Designing a minibinder for a Pseudomonas Immunity protein 30 domain-containing protein

Target sequence: MKSDALTDTLLKLENAFNDSGEGAVRRIDACIAEVAQLADPASIGPLLSLLDDEAEYDVVMYSLIHAAEHFADPVYVPALLAALPGLLEHSPRWAQVLFTRVLNSEPARLEMVRALREAAAAVKAAALELANSINQQSPEFLAKTMVILVAAQPAA

Starting binder sequence: SEIEELAKENKEVFADKLNGDIGKFTSSMAEILLENEEITDKEIEEIVEYLYNEDFQKFLKELLK

This is the structural model for those sequences.
Amino acid sequence: MKSDALTDTLLKLENAFNDSGEGAVRRIDACIAEVAQLADPASIGPLLSLLDDEAEYDVVMYSLIHAAEHFADPVYVPALLAALPGLLEHSPRWAQVLFTRVLNSEPARLEMVRALREAAAAVKAAALELANSINQQSPEFLAKTMVILVAAQPAA
Amino acid sequence: SEIEELAKENKEVFADKLNGDIGKFTSSMAEILLENEEITDKEIEEIVEYLYNEDFQKFLKELLK
């Protein structure tokens, strides 16, 4: 379509992740802040795609998460759901972190339930997998995950 | 209560709860709750929270004796 500000800023961020020299965290955080300043919801998927279970710096992973979560729930939650199948494949630890953060926010959790009812089968399957994993590790979440399990059930 | 009626109607599912088979219980419970088109998300949360209630646990043990 176009080499717009989001595309250029995301490229700069990706390059910052590949530059592991001195000051790497500061450079990556600055690039994330530049992406966030664009306030473009199309950034959510790309930001989440940079999550990496093998990342050297967890603080940078949380910077990515906070930038994505800055958007209102009706914008953020559907974008997170769309990203879940890919996240489960490539960054399952961070997928569980993101999912748990939604469960712990009642407005976000309710938006997830709403969006899941109409979601594609792959998205529903990813949500079921995450909710079941959480139930096995943290049974105190059962009240929050049960509504997710119901909403993500496959049609017939 | 509503969850007590569910337990009477679904004794095998709730036996999994008592036996500590949480994964099987949650899967079966999700299916039961999905089939109940009148139940709201808030009611689902209330039902699940009541599972931890001591009076309900006593009721359940007596029911499944």

Every structure and outcome here is a computer prediction, and nothing was measured.

Round 1. With lysine in place of its Ala30, would the binder hold the target more weakly or more strongly? Prediction: far more weakly. Ala30, in the binder's third helix, nestles against the target's Leu149, Val150 and Gln153. The variant has no reliable placement, suggesting that a long, charged side chain fits this largely nonpolar spot poorly.

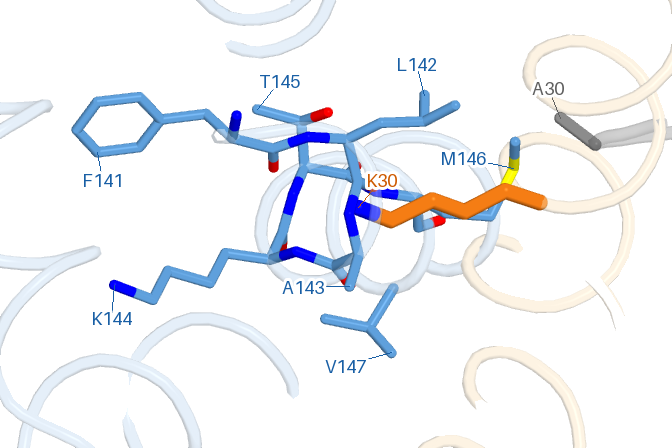
Lysine replacing Ala30, overlaid on the earlier pose with target Leu142, Ala143 and Met146; the old side chain is gray, the new orange and the target's residues blue. Each close-up shows one of several predicted models, with close polar atoms joined by dashes; the text counts only contacts that most of the models share.

Round 2. Does a binder with phenylalanine in place of Thr26 and leucine in place of Ile44 outperform the running best? Prediction: no, it underperforms. Thr26 rests on the target's Leu142 and Met146, while Ile44, in the binder's fourth helix, meets target Met146, Val147 and Val150. The variant's docking is uncertain, and either change could be responsible.

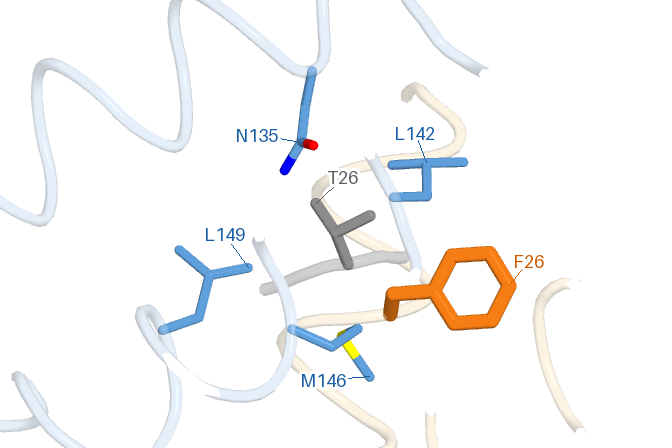
Phenylalanine replacing Thr26, with target Asn135, Leu142, Met146 and Leu149.

Round 3. Is phenylalanine in place of the binder's Tyr52 likely to make it stickier? Prediction: no, likely unchanged. This loop tyrosine only grazes the target's Pro139 and Leu142. Phenylalanine settles against Leu142 without benefit, so the hydroxyl seems to matter little. The starting design remains the running best.

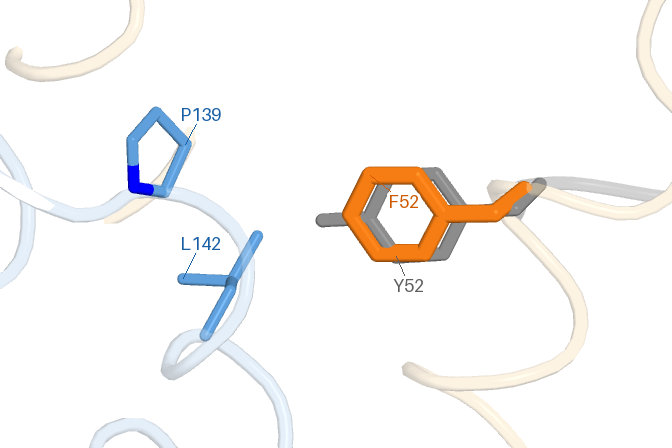
Phenylalanine replacing Tyr52, with target Pro139 and Leu142.

Round 4. Is the binder worse with methionine in place of Leu33 and aspartate in place of Tyr52? Prediction: yes, it binds worse. Leu33 lies against the target's Met146 and Val150, and the variant has no dependable pose. A more flexible side chain there, or a charge near target Leu142, might be the cause.

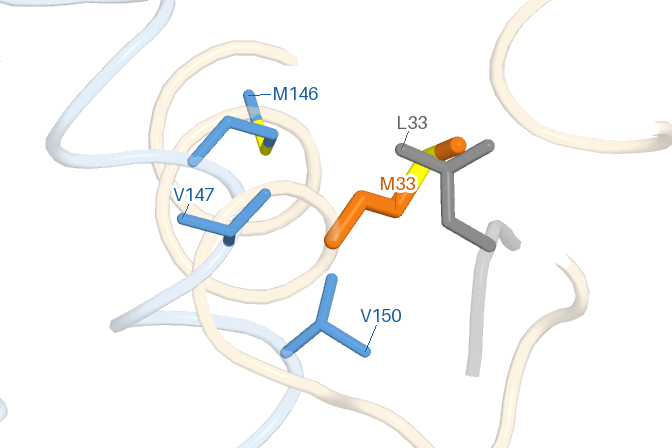
Methionine replacing Leu33, overlaid on the earlier pose with target Met146, Val147 and Val150.

Round 5. Would proline in place of the binder's Ile44 weaken or strengthen binding? Prediction: weaken it greatly. Ile44 covers the target's Met146, Val147 and Val150. Proline offers less nonpolar surface and lacks the backbone hydrogen that a helix needs, either of which could explain why no clear complex emerges.

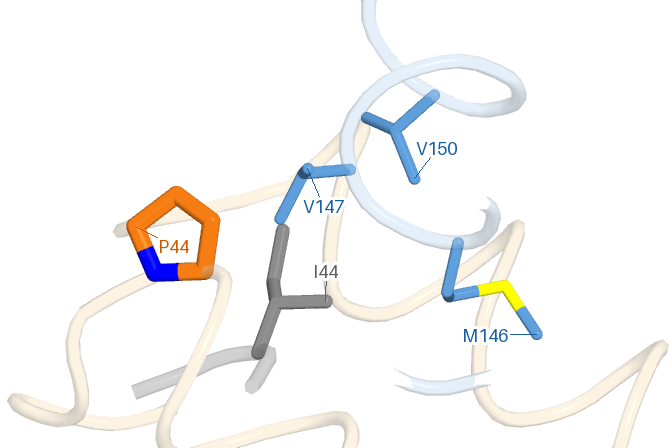
Proline replacing Ile44, overlaid on the earlier pose with target Met146, Val147 and Val150.

Round 6. Does a binder with glycine in place of Glu31 outperform the running best? Prediction: no, it underperforms. Glu31 merely brushes the target's Gln153, so its contacts hardly account for the variant's uncertain placement. Glycine may loosen the binder's third helix.

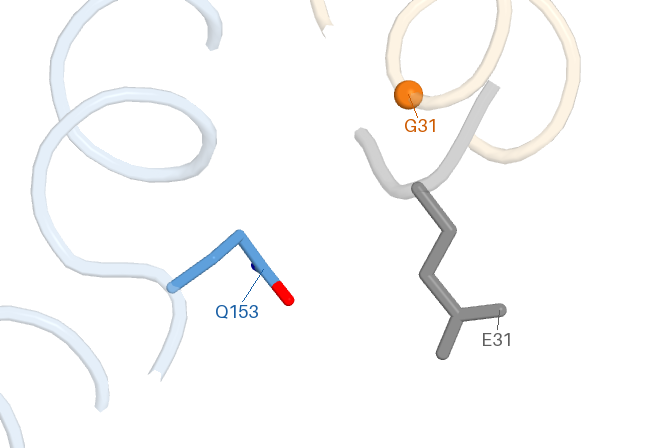
Glycine replacing Glu31, overlaid on the earlier pose with target Gln153.

Round 7. Is phenylalanine in place of the binder's Ala30 likely to make it stickier? Prediction: no, far less sticky. The fit against the target's Leu149, Val150 and Gln153 gives way to unreliable docking. Since a nonpolar ring fares as poorly as lysine, space is probably the constraint.

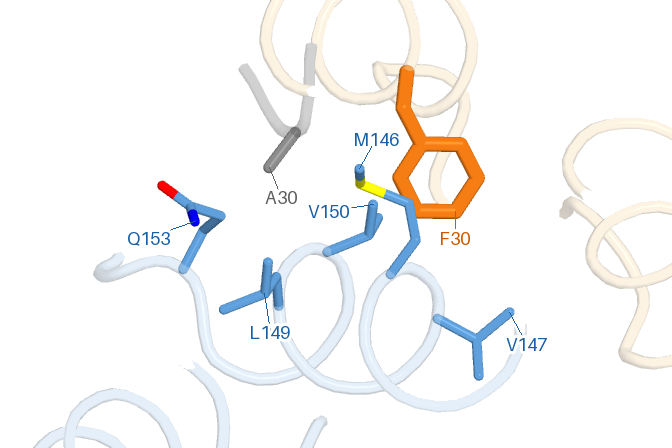
Phenylalanine replacing Ala30, overlaid on the earlier pose with target Leu149, Val150 and Gln153.

Round 8. Is the binder worse with methionine in place of both Leu34 and Tyr52? Prediction: no, it binds better. Met34 keeps leucine's contacts with the target's Val150 and Gln153, and Met52 leans on target Leu142, which tyrosine only skimmed. Flexible nonpolar chains may suit these edges, though neither change can be credited alone. Both enter the running best.

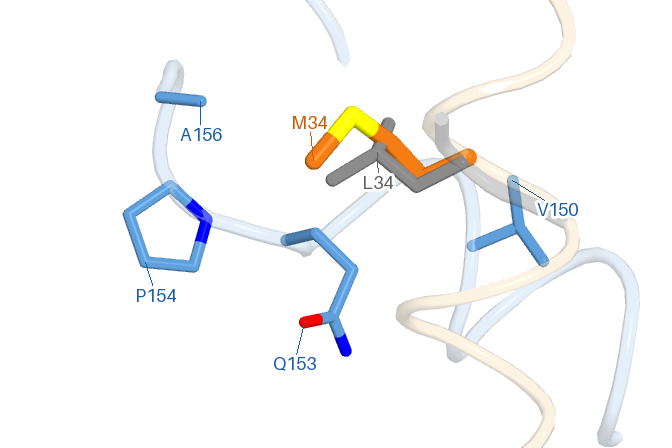
Methionine replacing Leu34, with target Val150, Gln153 and Pro154.

Round 9. Would tyrosine in place of the binder's Thr26 weaken or strengthen binding? Prediction: weaken it greatly. Thr26 sits against the target's Met146, and with tyrosine the binder finds no convincing position. The ring probably needs more room than this site offers.

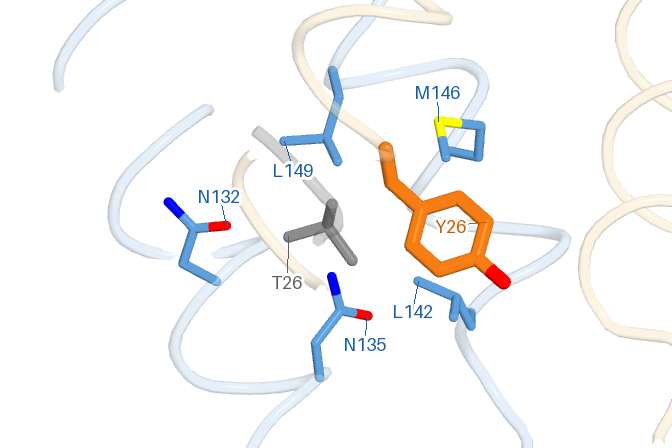
Tyrosine replacing Thr26, with target Asn135, Leu142, Met146 and Leu149.

Round 10. Does a binder with leucine in place of Thr26 and serine in place of Glu31 outperform the running best? Prediction: no, it falls far short. The original residues meet the target's Met146 and, faintly, Gln153; the variant's pose is unresolved. Crowding at position 26 would fit earlier rounds, but serine could also weaken the helix.

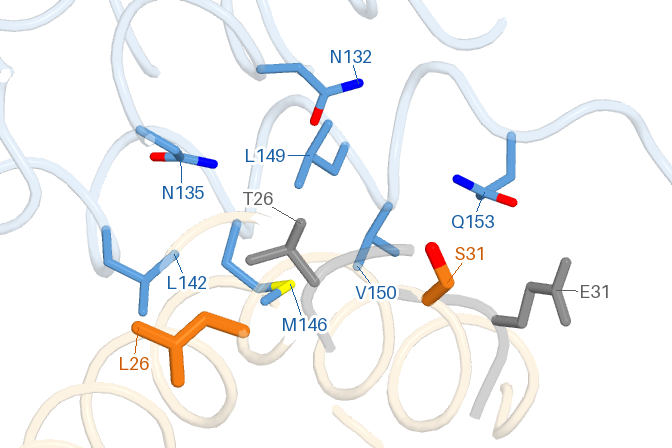
Leucine replacing Thr26 and serine replacing Glu31, overlaid on the earlier pose with target Met146, Leu149 and Gln153.

Round 11. Is serine in place of the binder's Thr26 likely to make it stickier? Prediction: yes, much stickier. Where threonine pressed on the target's Met146, serine lightly skims Asn132, Asn135, Leu142, Met146 and Leu149. The binder's Ile22 also reaches target Gln136. Removing a methyl group may let the helix seat more comfortably. Ser26 is carried forward.

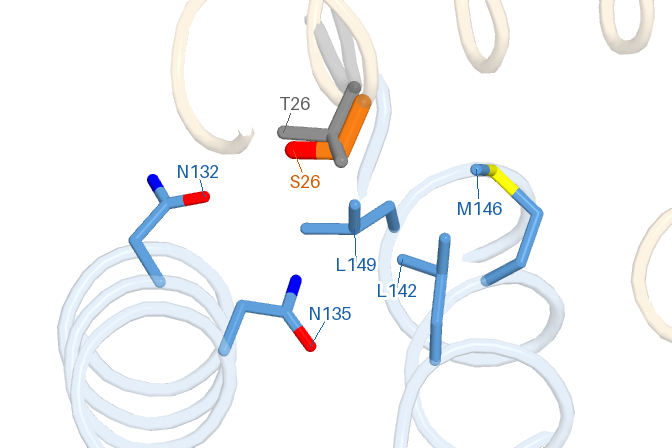
Serine replacing Thr26, with target Asn132, Asn135, Leu142, Met146 and Leu149.

Round 12. Is the binder worse with valine in place of Ala30? Prediction: no, it binds about the same. Valine keeps the contacts with the target's Leu149 and Val150 and adds Gln153, but the binder's Ile22 leaves target Gln136. Gain and loss may cancel, and alanine stays.

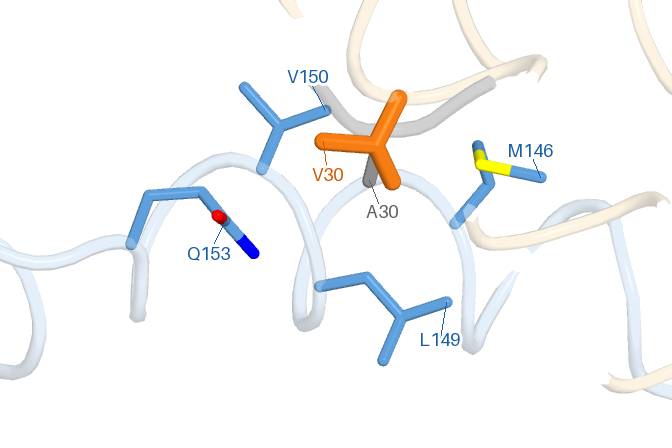
Valine replacing Ala30, with target Leu149, Val150 and Gln153.

Round 13. Would phenylalanine in place of the binder's Val48 weaken or strengthen binding? Prediction: strengthen it. Valine in this fourth-helix position meets the target's Leu142, Ala143 and Met146. Phenylalanine keeps Ala143 and Met146, while the binder's Leu51 takes up Leu142. Binder Ile22 loses target Gln136 and binder Ile44 loses target Val150, but the ring may more than compensate by filling space beside the small Ala143. Phe48 joins the running best.

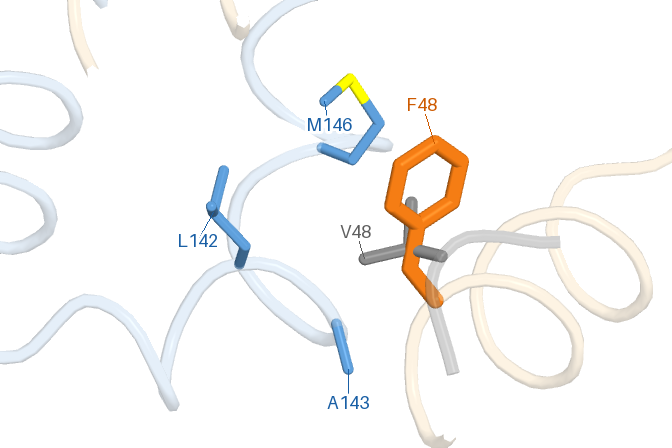
Phenylalanine replacing Val48, with target Leu142, Ala143 and Met146.

Round 14. With Phe48 present, does a binder with valine in place of Ala30 outperform the running best? Prediction: no, it underperforms. Both residues touch the target's Leu149, Val150 and Gln153, and the binder's Ile22 gains target Leu142, so the contacts do not explain the decline. Perhaps the interface now has less slack for extra bulk.

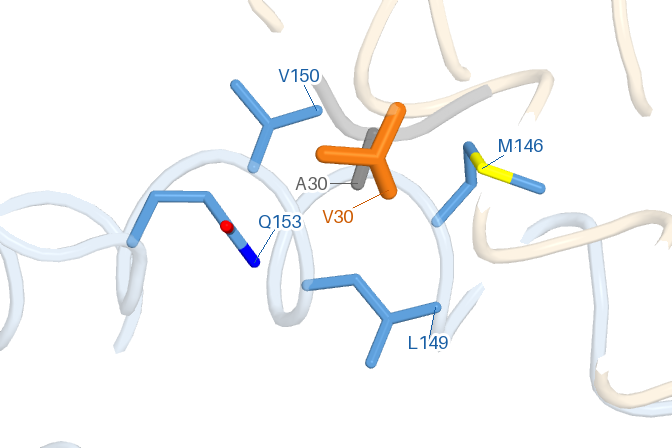
Valine replacing Ala30, with target Met146, Leu149, Val150 and Gln153.

Round 15. Is lysine in place of the binder's Glu46 likely to make it stickier? Prediction: no, far less sticky. Neither residue makes lasting contact with the target. Elsewhere, binder Phe25 loses target Leu142 and binder Ile22 gains target Gln136. The cause is unclear, but added positive charge may be unwelcome on a helix that pairs with the target's Arg109 and Arg117.

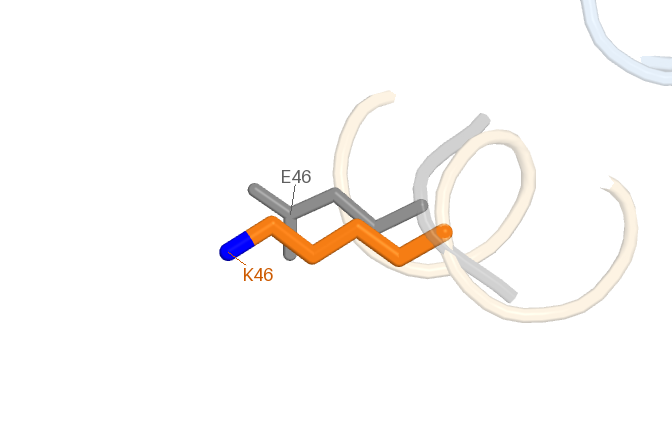
Lysine replacing Glu46, with no target residue close enough to be drawn.

Round 16. Is the binder worse with leucine in place of Ile44? Prediction: yes, it binds far worse. Leucine retains the target's Met146 and Val147 and adds Val150, but the binder's Leu33 and Met34 both lose Val150. Its different branching may displace these neighbors, so a new contact need not mean a better fit.

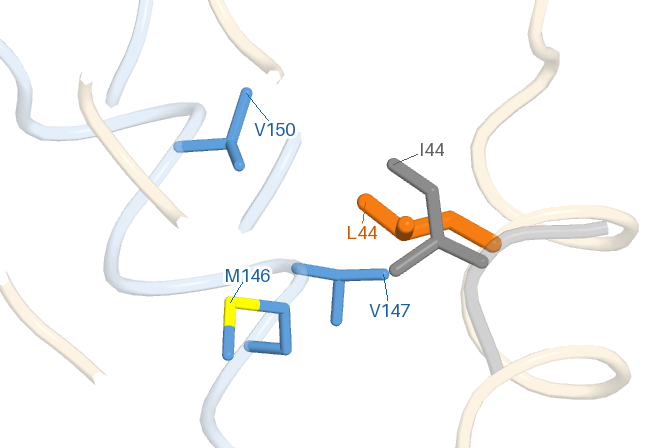
Leucine replacing Ile44, with target Met146, Val147 and Val150.

Round 17. Would leucine in place of the binder's Phe25 weaken or strengthen binding? Prediction: weaken it greatly. Phe25, in the third helix, lies on the target's Leu142, which leucine fails to hold. Binder Ile22 shifts from target Asn135 to Leu142, binder Phe48 also reaches Leu142, and binder Ser26 hydrogen-bonds to Asn135. However, the binder's Met29 and Leu33 both lose target Met146, suggesting that the ring supports the central packing.

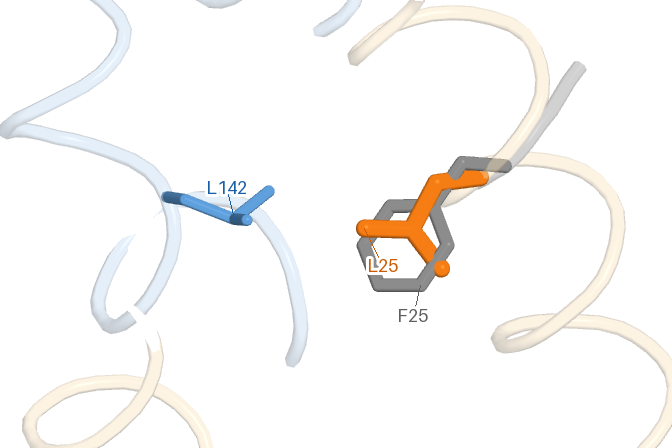
Leucine replacing Phe25, with target Leu142.

Round 18. Does a binder with glutamate in place of Ala30 and proline in place of Glu49 outperform the running best? Prediction: no, it falls far short. Ala30 fits against the target's Leu149, Val150 and Gln153, whereas Glu49 only brushes target Ala143. The variant cannot be placed reliably; a bulky charge at the tight site and a disrupted fourth helix are both plausible causes.

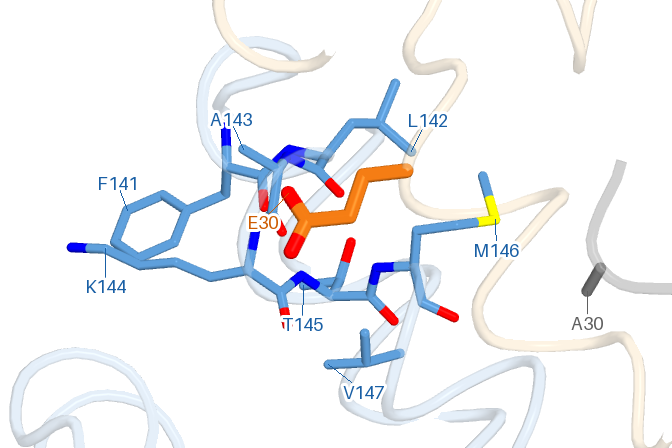
Glutamate replacing Ala30, overlaid on the earlier pose with target Leu142, Ala143 and Met146.

Round 19. Is isoleucine in place of the binder's Ala30, with methionine in place of Phe48, likely to make it stickier? Prediction: no, far less sticky. No trustworthy pose emerges. Isoleucine may crowd the target's Leu149 and Val150, and methionine may cover target Ala143 and Met146 less well than the ring, but their effects cannot be separated.

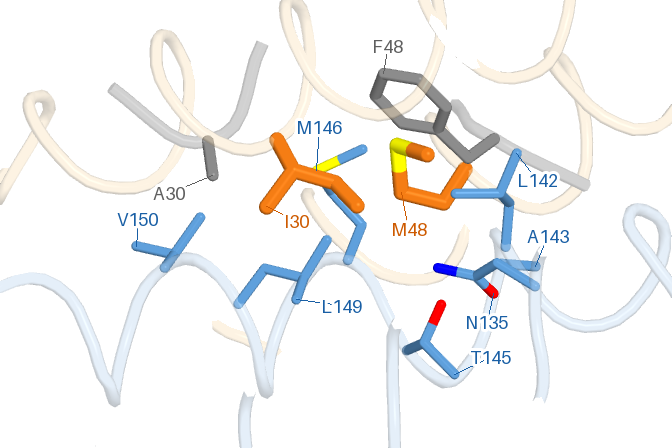
Isoleucine replacing Ala30 and methionine replacing Phe48, overlaid on the earlier pose with target Ala143, Met146, Leu149 and Val150.

The best design overall comes from round 13 and carries Ser26, Met34, Phe48 and Met52. It is predicted to bind far better than the start, with a confidently modelled interface.

Final binder sequence: SEIEELAKENKEVFADKLNGDIGKFSSSMAEILMENEEITDKEIEEIFEYLMNEDFQKFLKELLK

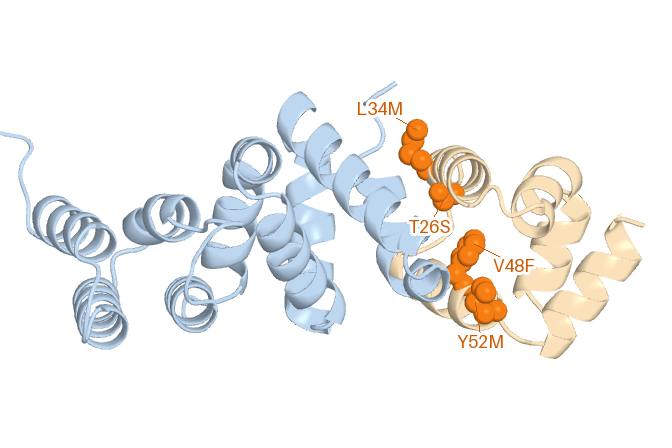
The whole final complex, with the target pale blue, the binder pale orange and side chains that differ from the start as orange spheres.

The predictions favor nonpolar cover for the target's helical strip of Leu142, Ala143, Met146, Val147, Leu149 and Val150. On the binder, that means phenylalanine at 25 and 48 and isoleucine at 44, supported by Met29, Leu33 and Leu51. Methionines at 34 and 52 help as a pair, though their separate value is unknown. Binder positions 26 and 30 favor small residues, serine and alanine. The binder's Asp41 and Glu45 form salt bridges with target Arg117 and Arg109, although neither was varied and Glu45 also lies near the like-charged target Glu106.

The predictions argue against large side chains at binder positions 26 and 30, leucine at 25 or 44, proline at 44, glycine at 31 and lysine at 46. They reward side chains that fit the available space while preserving their neighbors' contacts.